Researcher: The target is a bacterial glucose 1-dehydrogenase: MAEREIWSVEKIRNLFDLTGKTAIVTGGSGAFGHDAAKGLAAYGANVVVTSRRAEKIEAAAADIAGATGAKVKAVSCDVIDPDSVEAMVQETVTEFGGVDILVTAAGEADRHPAEEFPIDAWQKVMDSLVKGTYLCCQSAGRQMIKQGGGKIITVGSVRGELGHPGGYSAYGTAKGAVHLLTKQLSTEWAKYHINVNSIAPCIFWTPLTQQVIEDPELKKIFLSRIPWGRVADPQDFIGAVVFLASAASDFVTGEIMAVDGGSTAG

The starting binder is a nanobody, numbered sequentially along its chain: QVQLVESGGGLVQAGGSLRLSCAASGFSSYVDAIAWYRQAPGKEREWVAAIYPSYGLIKYADSVKGRFTISRDNAKNTVYLQMNSLKPEDTAVYYCYVRDFGEYWGQGTQVTVSA

Modelled complex:
């Protein structure tokens, strides 16, 4: 049995504080990535947000910095290009001195009937979600090994656990692969004190567009698989992101954390 | 590349008709929702009509039921809003919206209905 200090009340209250930490959030202009980055920034992290589109990611960075007062840097990055990913990690190190947190929210998705899925479209989903997640984890992970630790949060999905008839054969397969990659990296990198966990969201809609699904018939369809009785809002994921990014989760690794209103529990 | 471009707006007298078009590219036939929204001066943007392709459903706001028809031509990747029996309170900027893993908006097209 290892001897450990007894934590003060102050240490306990500060378990979620990210002051002085540096986070990379890929897909930072998307709904999940934007709110994840905002949550990390609100808790004191310096944040790098990335996407392929420089204008969109610069706008996202300015919005988050304005809302939180945090240091936020936009970096263009194509997550399926290993050299682009390595350059983005090195820019983060140059700007902020290291990488403590990675959130891999970048990716593209597509839906087709399984029997008619164009193979090029199928491959694009696998490349962006699986290869792209892997390359980001690999490059940030190398830096975290040099630093003696870190926190990696992949973005899964309820579709990575349960099938759905709406043409998800590529997306669901890719997110299942991300779930297993999360577990695999957690076991390999535990010796380096790198936590690797995933958030698995259910379907989410922004407040502006949620009106589209308020029809009683549509509510039945969407909510038939969500015991909590509503679809998610991207803000519902902020708490999980901050928990998995912080000292509060130091003994949590290899976890696929469903934030899904009970969708996958029954 | 995902892109939405609206057209077909204009000035029309009350009781008249217009057909709005939205050229939608970069989407598969499997999207969560395709909708029209509108925004009158000084008002919040509001939903008007939607198609839910994955569920085979079409829905309308109460204020436009029986007067407006939403439709889609997959061969042309185009969404239409046929607006009949137009009223001055239908005056607004009309926006095309698509939901498929993300949310996409067009630039809007002005519809003005004179008394």
């Amino acid at each position: 049995m290892a001897e450990r200090e007894i934590w003060s009340v102050e240490k306990i209250r500060n378990l979620f504080d990210l002051t002085g930490k540096t986070a990379i959030v890929t897909g930072g202009s998307g709904a999940f990535g934007h709110d994840a980055a905002k949550g990390l920034a609100a808790y004191g992290a310096n944040v790098v947000v990335t996407s392929r589109r420089a204008e969109k990611i610069e706008a996202a960075a300015a919005d988050i910095a304005g809302a939180t007062g945090a240091k936020v840097k936009a970096v263009s990055c194509d997550v399926i290009d290993p050299d682009s990913v390595e350059a983005m990690v090195q820019e983060t190190v140059t700007e902020f001195g290291g990488v403590d947190i990675l959130v891999t929210a970048a990716g593209e998705a597509d839906r087709h009937p399984a029997e008619e899925f164009p193979i090029d479209a199928w491959q694009k989903v696998m490349d962006s979600l699986v290869k792209g997640t892997y390359l980001c984890c690999q490059s940030a992970g190398r830096q975290m090994i040099k630093q003696g630790g870190g926190k990696i949060i992949t973005v899964g999905s309820v579709r990575g656990e349960l099938g759905h008839p709406g043409g998800y054969s590529a997306y669901g397969t890719a997110k299942g692969a991300v779930h297993l990659l999360t577990k695999q990296l957690s076991t390999e990198w535990a010796k380096y004190h790198i936590n690797v966990n995933s958030i698995a969201p259910c379907i989410f809609w922004t407040p502006l567009t949620q009106q589209v699904i308020e029809d009683p018939e549509l509510k039945k369809i969407f909510l038939s698989r969500i015991p909590w009785g509503r679809v998610a809002d991207p803000q519902d994921f902020i708490g999980a992101v901050v928990f998995l990014a912080s000292a509060a989760s130091d003994f949590v690794t290899g976890e696929i954390m469903a934030v899904d209103g009970g969708s996958t529990a029954g | 590349q995902v892109q939405l471009v609206e057209s077909g707006g204009g000035l029309v007298q009350a009781g008249g008709s217009l057909r709005l078009s939205c050229a939608a590219s970069g989407f598969s036939s499997y999207v969560d929702a395709i909708a029209w929204y509108r925004q009158a001066p000084g008002k919040e943007r509001e939903w008007v009509a939607a198609i839910y392709p994955s569920y085979g459903l079409i829905k309308y706001a109460d204020s436009v039921k029986g007067r407006f028809t939403i439709s889609r031509d997959n061969a042309k990747n185009t969404v239409y809003l046929q607006m009949n029996s137009l009223k001055p309170e239908d005056t607004a900027v009309y926006y095309c919206y698509v939901r498929d893993f993300g949310e996409y908006w067009g630039q809007g097209t002005q519809v003005t209905v004179s008394a």

Modeller: The structures and binding effects here are all predictions, and experiments might show otherwise.

Researcher: In the binder, S54 of CDR2 grazes target R111, while E103 of CDR3 hydrogen-bonds to target T206 and T209. Before I order S54R+E103S, does it hurt binding?

Modeller: Yes, predicted binding suffers, and no reliable pose emerges. Arginine might repel R111, and serine may be too short to reach the threonines, but I can't separate the two effects.

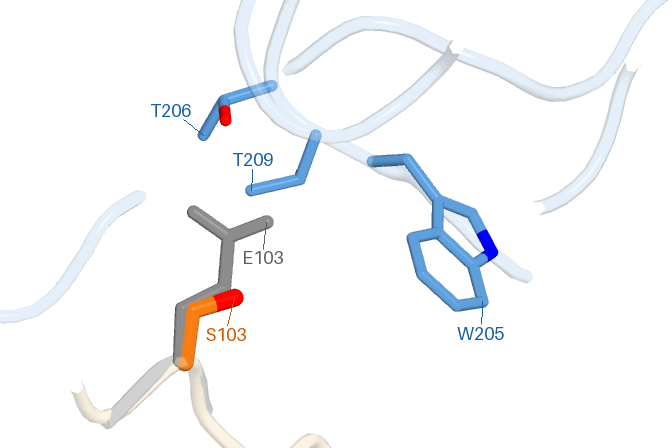
E103S overlaid on the parent's pose near target W205, T206 and T209, with the old side chain gray, the new one orange and target residues blue. Here and below, any dashes link polar atoms that lie close in one sampled model; a bond that most other predictions lack is treated as absent in the text.

Researcher: Binder S28 in CDR1 hydrogen-bonds to the backbone of target R111, and Y97 in CDR3 rests against target W205 and T209. How would S28T+Y97N change the interaction?

Modeller: It is expected to weaken it, leaving the binder's placement uncertain. Threonine keeps a hydroxyl, so losing the ring against W205 is my likelier suspect, though neither swap appears alone.

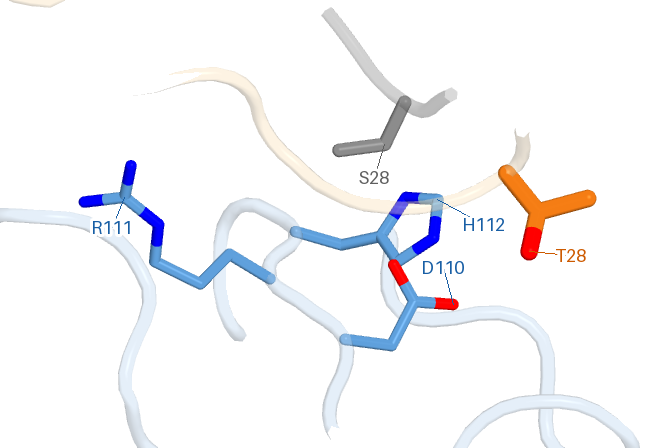
S28T superimposed on the parent's pose, with target D110, R111 and H112.

Researcher: In CDR2, binder Y52 touches target V212 and L218 and hydrogen-bonds to the V212 backbone. Binder K59 forms salt bridges with target D215 and E217. Does Y52D+K59T bind better or worse than the parent sequence?

Modeller: Worse; predicted binding drops, with no dependable pose. The pair plausibly puts a carboxylate against hydrophobic side chains while removing the positive charge that complements the acidic patch.

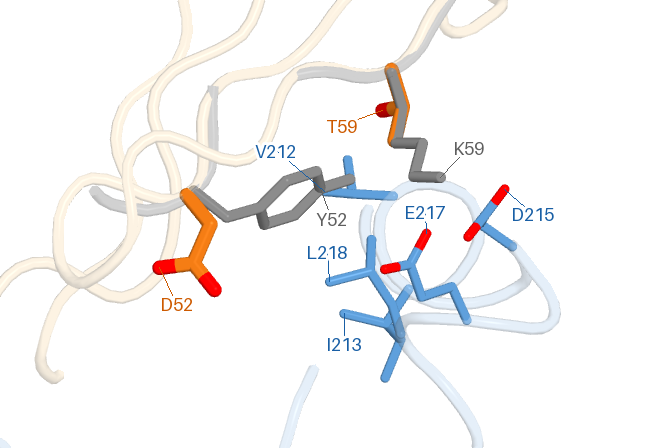
Y52D+K59T placed on the parent's pose, with target V212, I213, D215, E217 and L218.

Researcher: Back to binder E103, which bonds to target T206 and T209. Is E103Y enhancing, neutral or detrimental for affinity?

Modeller: Detrimental, according to the prediction, and the complex has no convincing arrangement. In this parent sequence, a bulky ring may be unable to replace the carboxylate's hydrogen bonds.

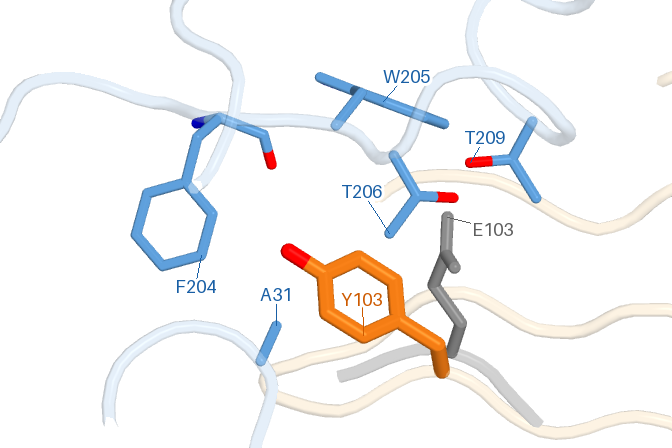
E103Y overlaid on the parent's pose, with target A31, F204, W205, T206 and T209.

Researcher: Binder A50 in CDR2 only brushes target V212. Say whether A50M hurts or helps binding.

Modeller: It is predicted to hurt. Without a trustworthy pose I can only infer that methionine needs more room than this spot offers.

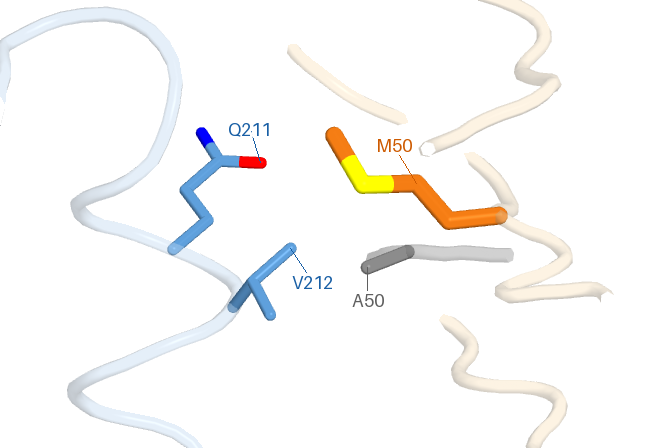
A50M with target Q211 and V212.

Researcher: In CDR3, binder R99 lies against target W205 and hydrogen-bonds to the target's F204 backbone. Binder F101 nestles among target A109, D110, R111, Y168 and Y171. Is R99I+F101E favourable or unfavourable?

Modeller: Unfavourable as modelled, with no clear binding mode. Glutamate would give up the aromatic packing and bring negative charge near D110, while isoleucine's side chain cannot hydrogen-bond. Either could be responsible.

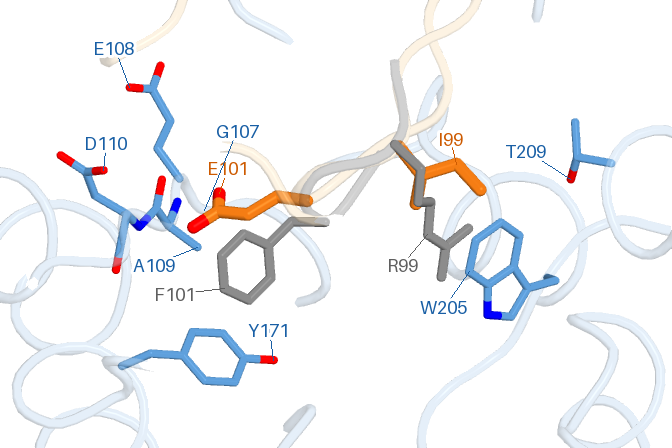
R99I+F101E superimposed on the parent's pose, with target G107, E108, A109, D110, Y171, W205 and T209.

Researcher: Binder Y55 in CDR2 leans on I221 and F222 in a target helix. Before Y55R goes on the order sheet, does it hurt binding?

Modeller: Yes, computed binding suffers, and the pose becomes unreliable. That hydrophobic surface probably suits an aromatic ring better than a flexible, charged side chain.

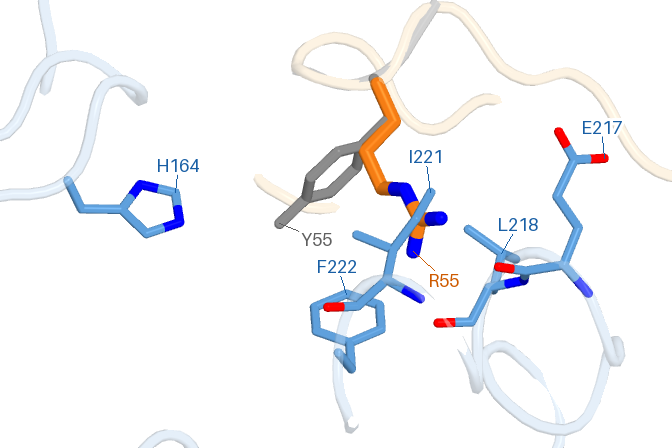
Y55R placed on the parent's pose, with target H164, E217, L218, I221 and F222.

Researcher: Binder R99 contacts target W205 and the F204 backbone. How would R99E change the interaction?

Modeller: It is predicted to strengthen it, so this mutant becomes the parent sequence. E99 hydrogen-bonds to target T206 and touches L208, and the pose shifts. Binder W47 and Y52 let go of target V212, with W47 now against Q211 and Y52 reaching F222; binder K59 also meets target L218. A shorter side chain that accepts a hydrogen bond from T206 may let the whole nanobody seat better.

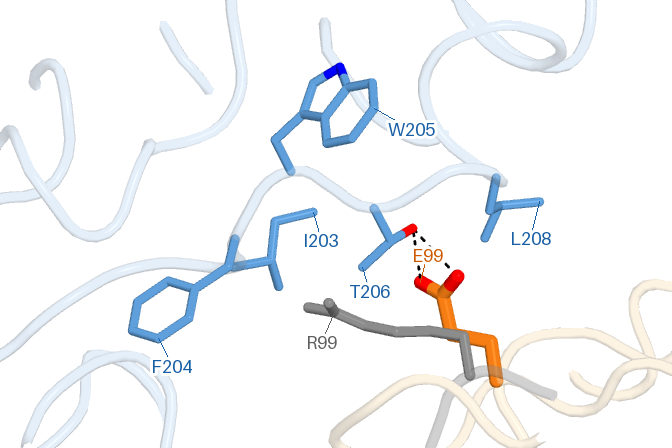
R99E with target I203, F204, W205, T206 and L208.

Researcher: Binder F101 still sits among target A109, D110, R111, Y168 and Y171. Does the F101Y mutant bind better or worse than the new parent sequence?

Modeller: Worse; expected binding drops, and no credible pose remains. Only a hydroxyl is added, which suggests a snug pocket with little room, or no partner, for it.

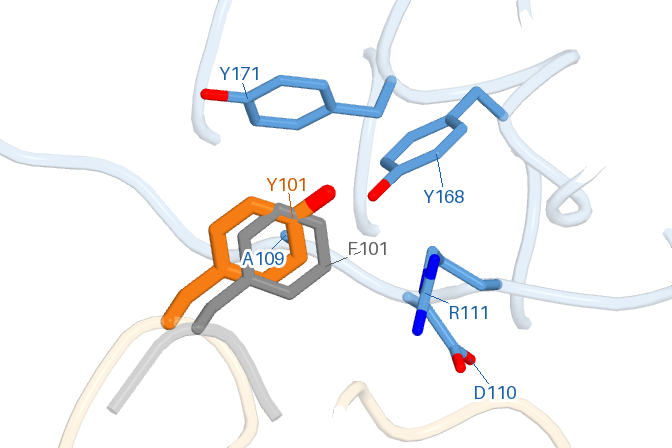
F101Y with target A109, D110, R111, Y168 and Y171.

Researcher: In the current parent sequence, binder E103 touches target P207. Classify E103Y here: enhancing, neutral or detrimental?

Modeller: Enhancing in the prediction, and it is carried forward. Y103 lies against target T206 and P207, while binder Y97 gains a hydrogen bond to T206 and contact with P207. The same swap fares worse in the starting design, where E103 hydrogen-bonds to the threonines. With those bonds already gone after R99E, tyrosine probably costs little and offers a flat face to the proline.

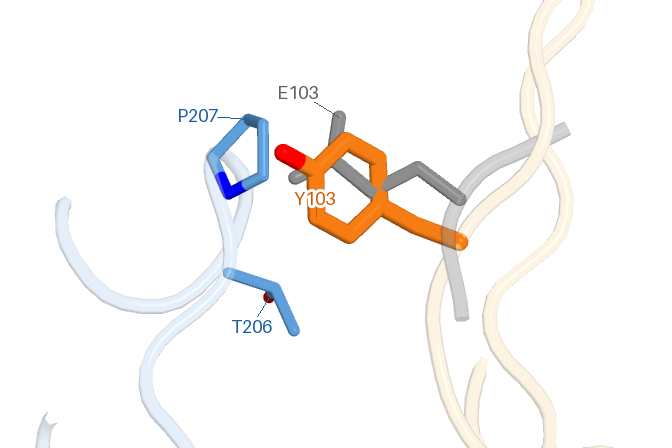
E103Y with target T206 and P207.

Researcher: Binder Y30 in CDR1 covers target R111, H112, P113, G166 and G167, and its backbone bonds to R111. Binder Y52 now contacts target L208, L218 and F222. Does Y30W+Y52F hurt or help?

Modeller: It hurts predicted binding. W30 keeps the backbone bond but loses H112 and G167, whereas F52 keeps its partners. Binder A35 and W47 gain contact with target L208, and W47 bonds to Q211 through the backbone. However, binder Y55 loses target F222, and binder D100 loses its salt bridge to R111. The larger ring may fit the loops poorly, though Y52F could contribute too.

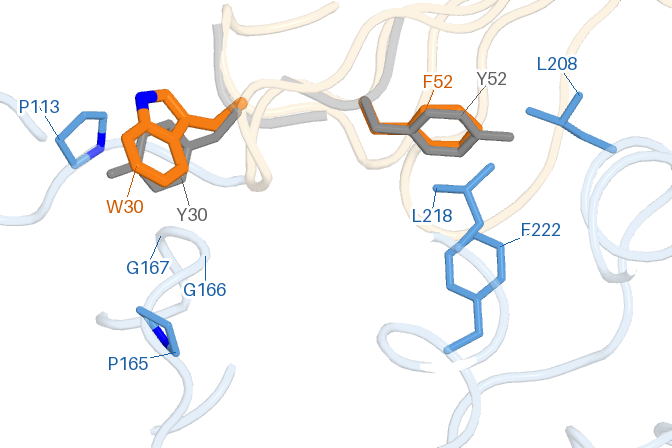
Y30W+Y52F with target P113, P165, G166, G167, L208, L218 and F222.

Researcher: Binder S54 has no stable contact with the target at this point. Is S54D favourable or unfavourable?

Modeller: Neither; it looks neutral in the prediction, so the parent sequence keeps serine. D54 does form a salt bridge with target R111. Binder D32 and D100 already pair with that arginine, so another carboxylate may add too little to repay shedding its water.

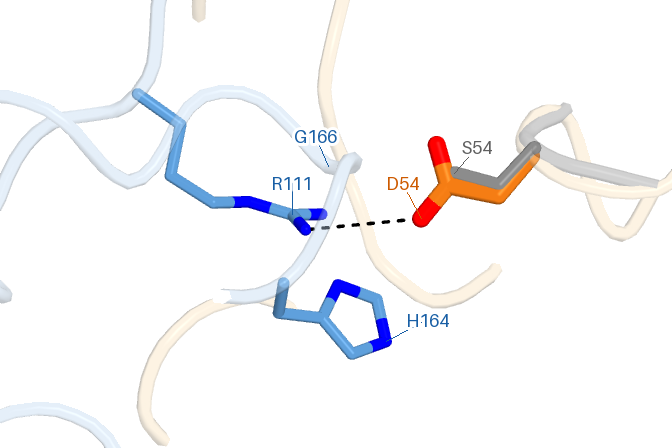
S54D with target R111, H164 and G166.

Researcher: Binder K59 pairs with target D215 and E217 and touches L218, and binder E99 hydrogen-bonds to target T206. Before I order K59H+E99Q, does it hurt binding?

Modeller: Yes, modelled binding suffers. Q99 keeps the T206 contacts, but H59 makes only a hydrogen bond to D215, without the salt bridges. Histidine is shorter and mostly uncharged, so it seems the likelier cause, though I can't exclude a cost from neutralising E99.

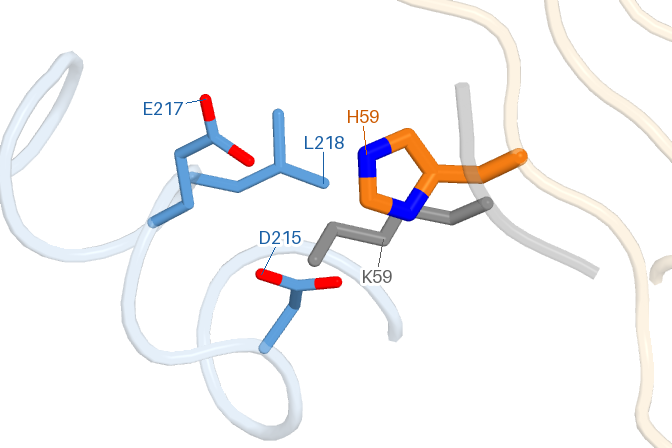
K59H with target D215, E217 and L218.

Researcher: Binder D32 in CDR1 forms a salt bridge with target R111, and binder K59 contacts target D215, E217 and L218. How would D32T+K59R change the interaction?

Modeller: It is expected to strengthen it, and both swaps join the parent sequence. T32 hydrogen-bonds to R111 and also touches target F222. R59 keeps the salt bridges but leaves L218, and binder framework residue Y37 gains a hydrogen bond to the target's P207 backbone. Threonine may suit a spot between polar and hydrophobic neighbours, while arginine preserves the positive charge. Neither can take the credit alone.

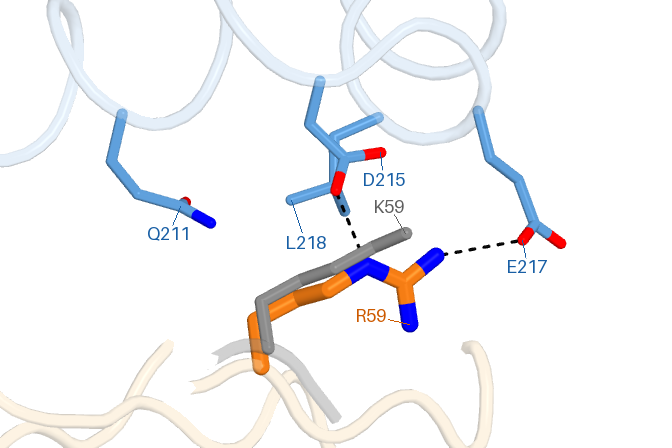
K59R with target Q211, D215, E217 and L218.

Researcher: Which design is best overall?

Modeller: The one carrying D32T+K59R+R99E+E103Y. Its predicted binding is far better than the starting design's, although confidence in the interface is only moderate. Its sequence is: QVQLVESGGGLVQAGGSLRLSCAASGFSSYVTAIAWYRQAPGKEREWVAAIYPSYGLIRYADSVKGRFTISRDNAKNTVYLQMNSLKPEDTAVYYCYVEDFGYYWGQGTQVTVSA

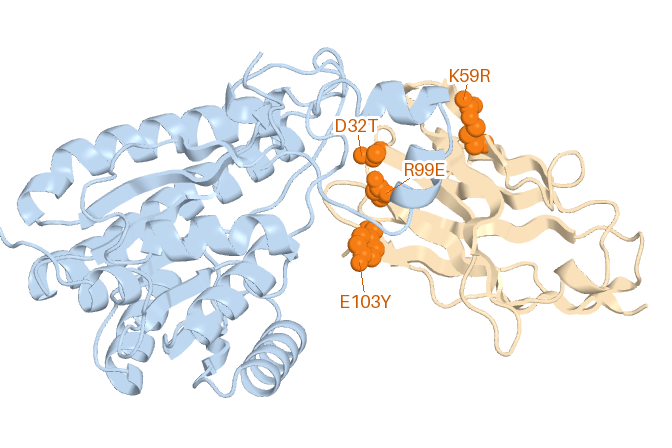
The whole final complex, with the target pale blue, the binder pale orange and side chains that differ from the start as orange spheres.

Researcher: What does this target want from a binder?

Modeller: Around target R111, the predictions favour Y30 across the neighbouring loops, hydrogen bonds from S28, T32 and the CDR1 backbone, and a salt bridge from D100. Binder F101 fits beside target Y168 and Y171.

On the target's hydrophobic helical surface, including L208, L218, I221 and F222, they favour aromatic rings at binder positions 52 and 55, supported by L57 and framework Y37 and W47. Target D215 and E217 appear to want a long, positive side chain at 59. At target T206 and P207, they favour glutamate at 99 with tyrosines at 97 and 103, the last only once R99E has shifted the pose.

They argue against methionine at 50, arginine at 55 and even an added hydroxyl at 101. Less certainly, because those swaps come in pairs, avoid tryptophan at 30, losing the rings at 52 and 97, or removing the charge at 59. An extra salt bridge to R111 from position 54 brings no predicted gain.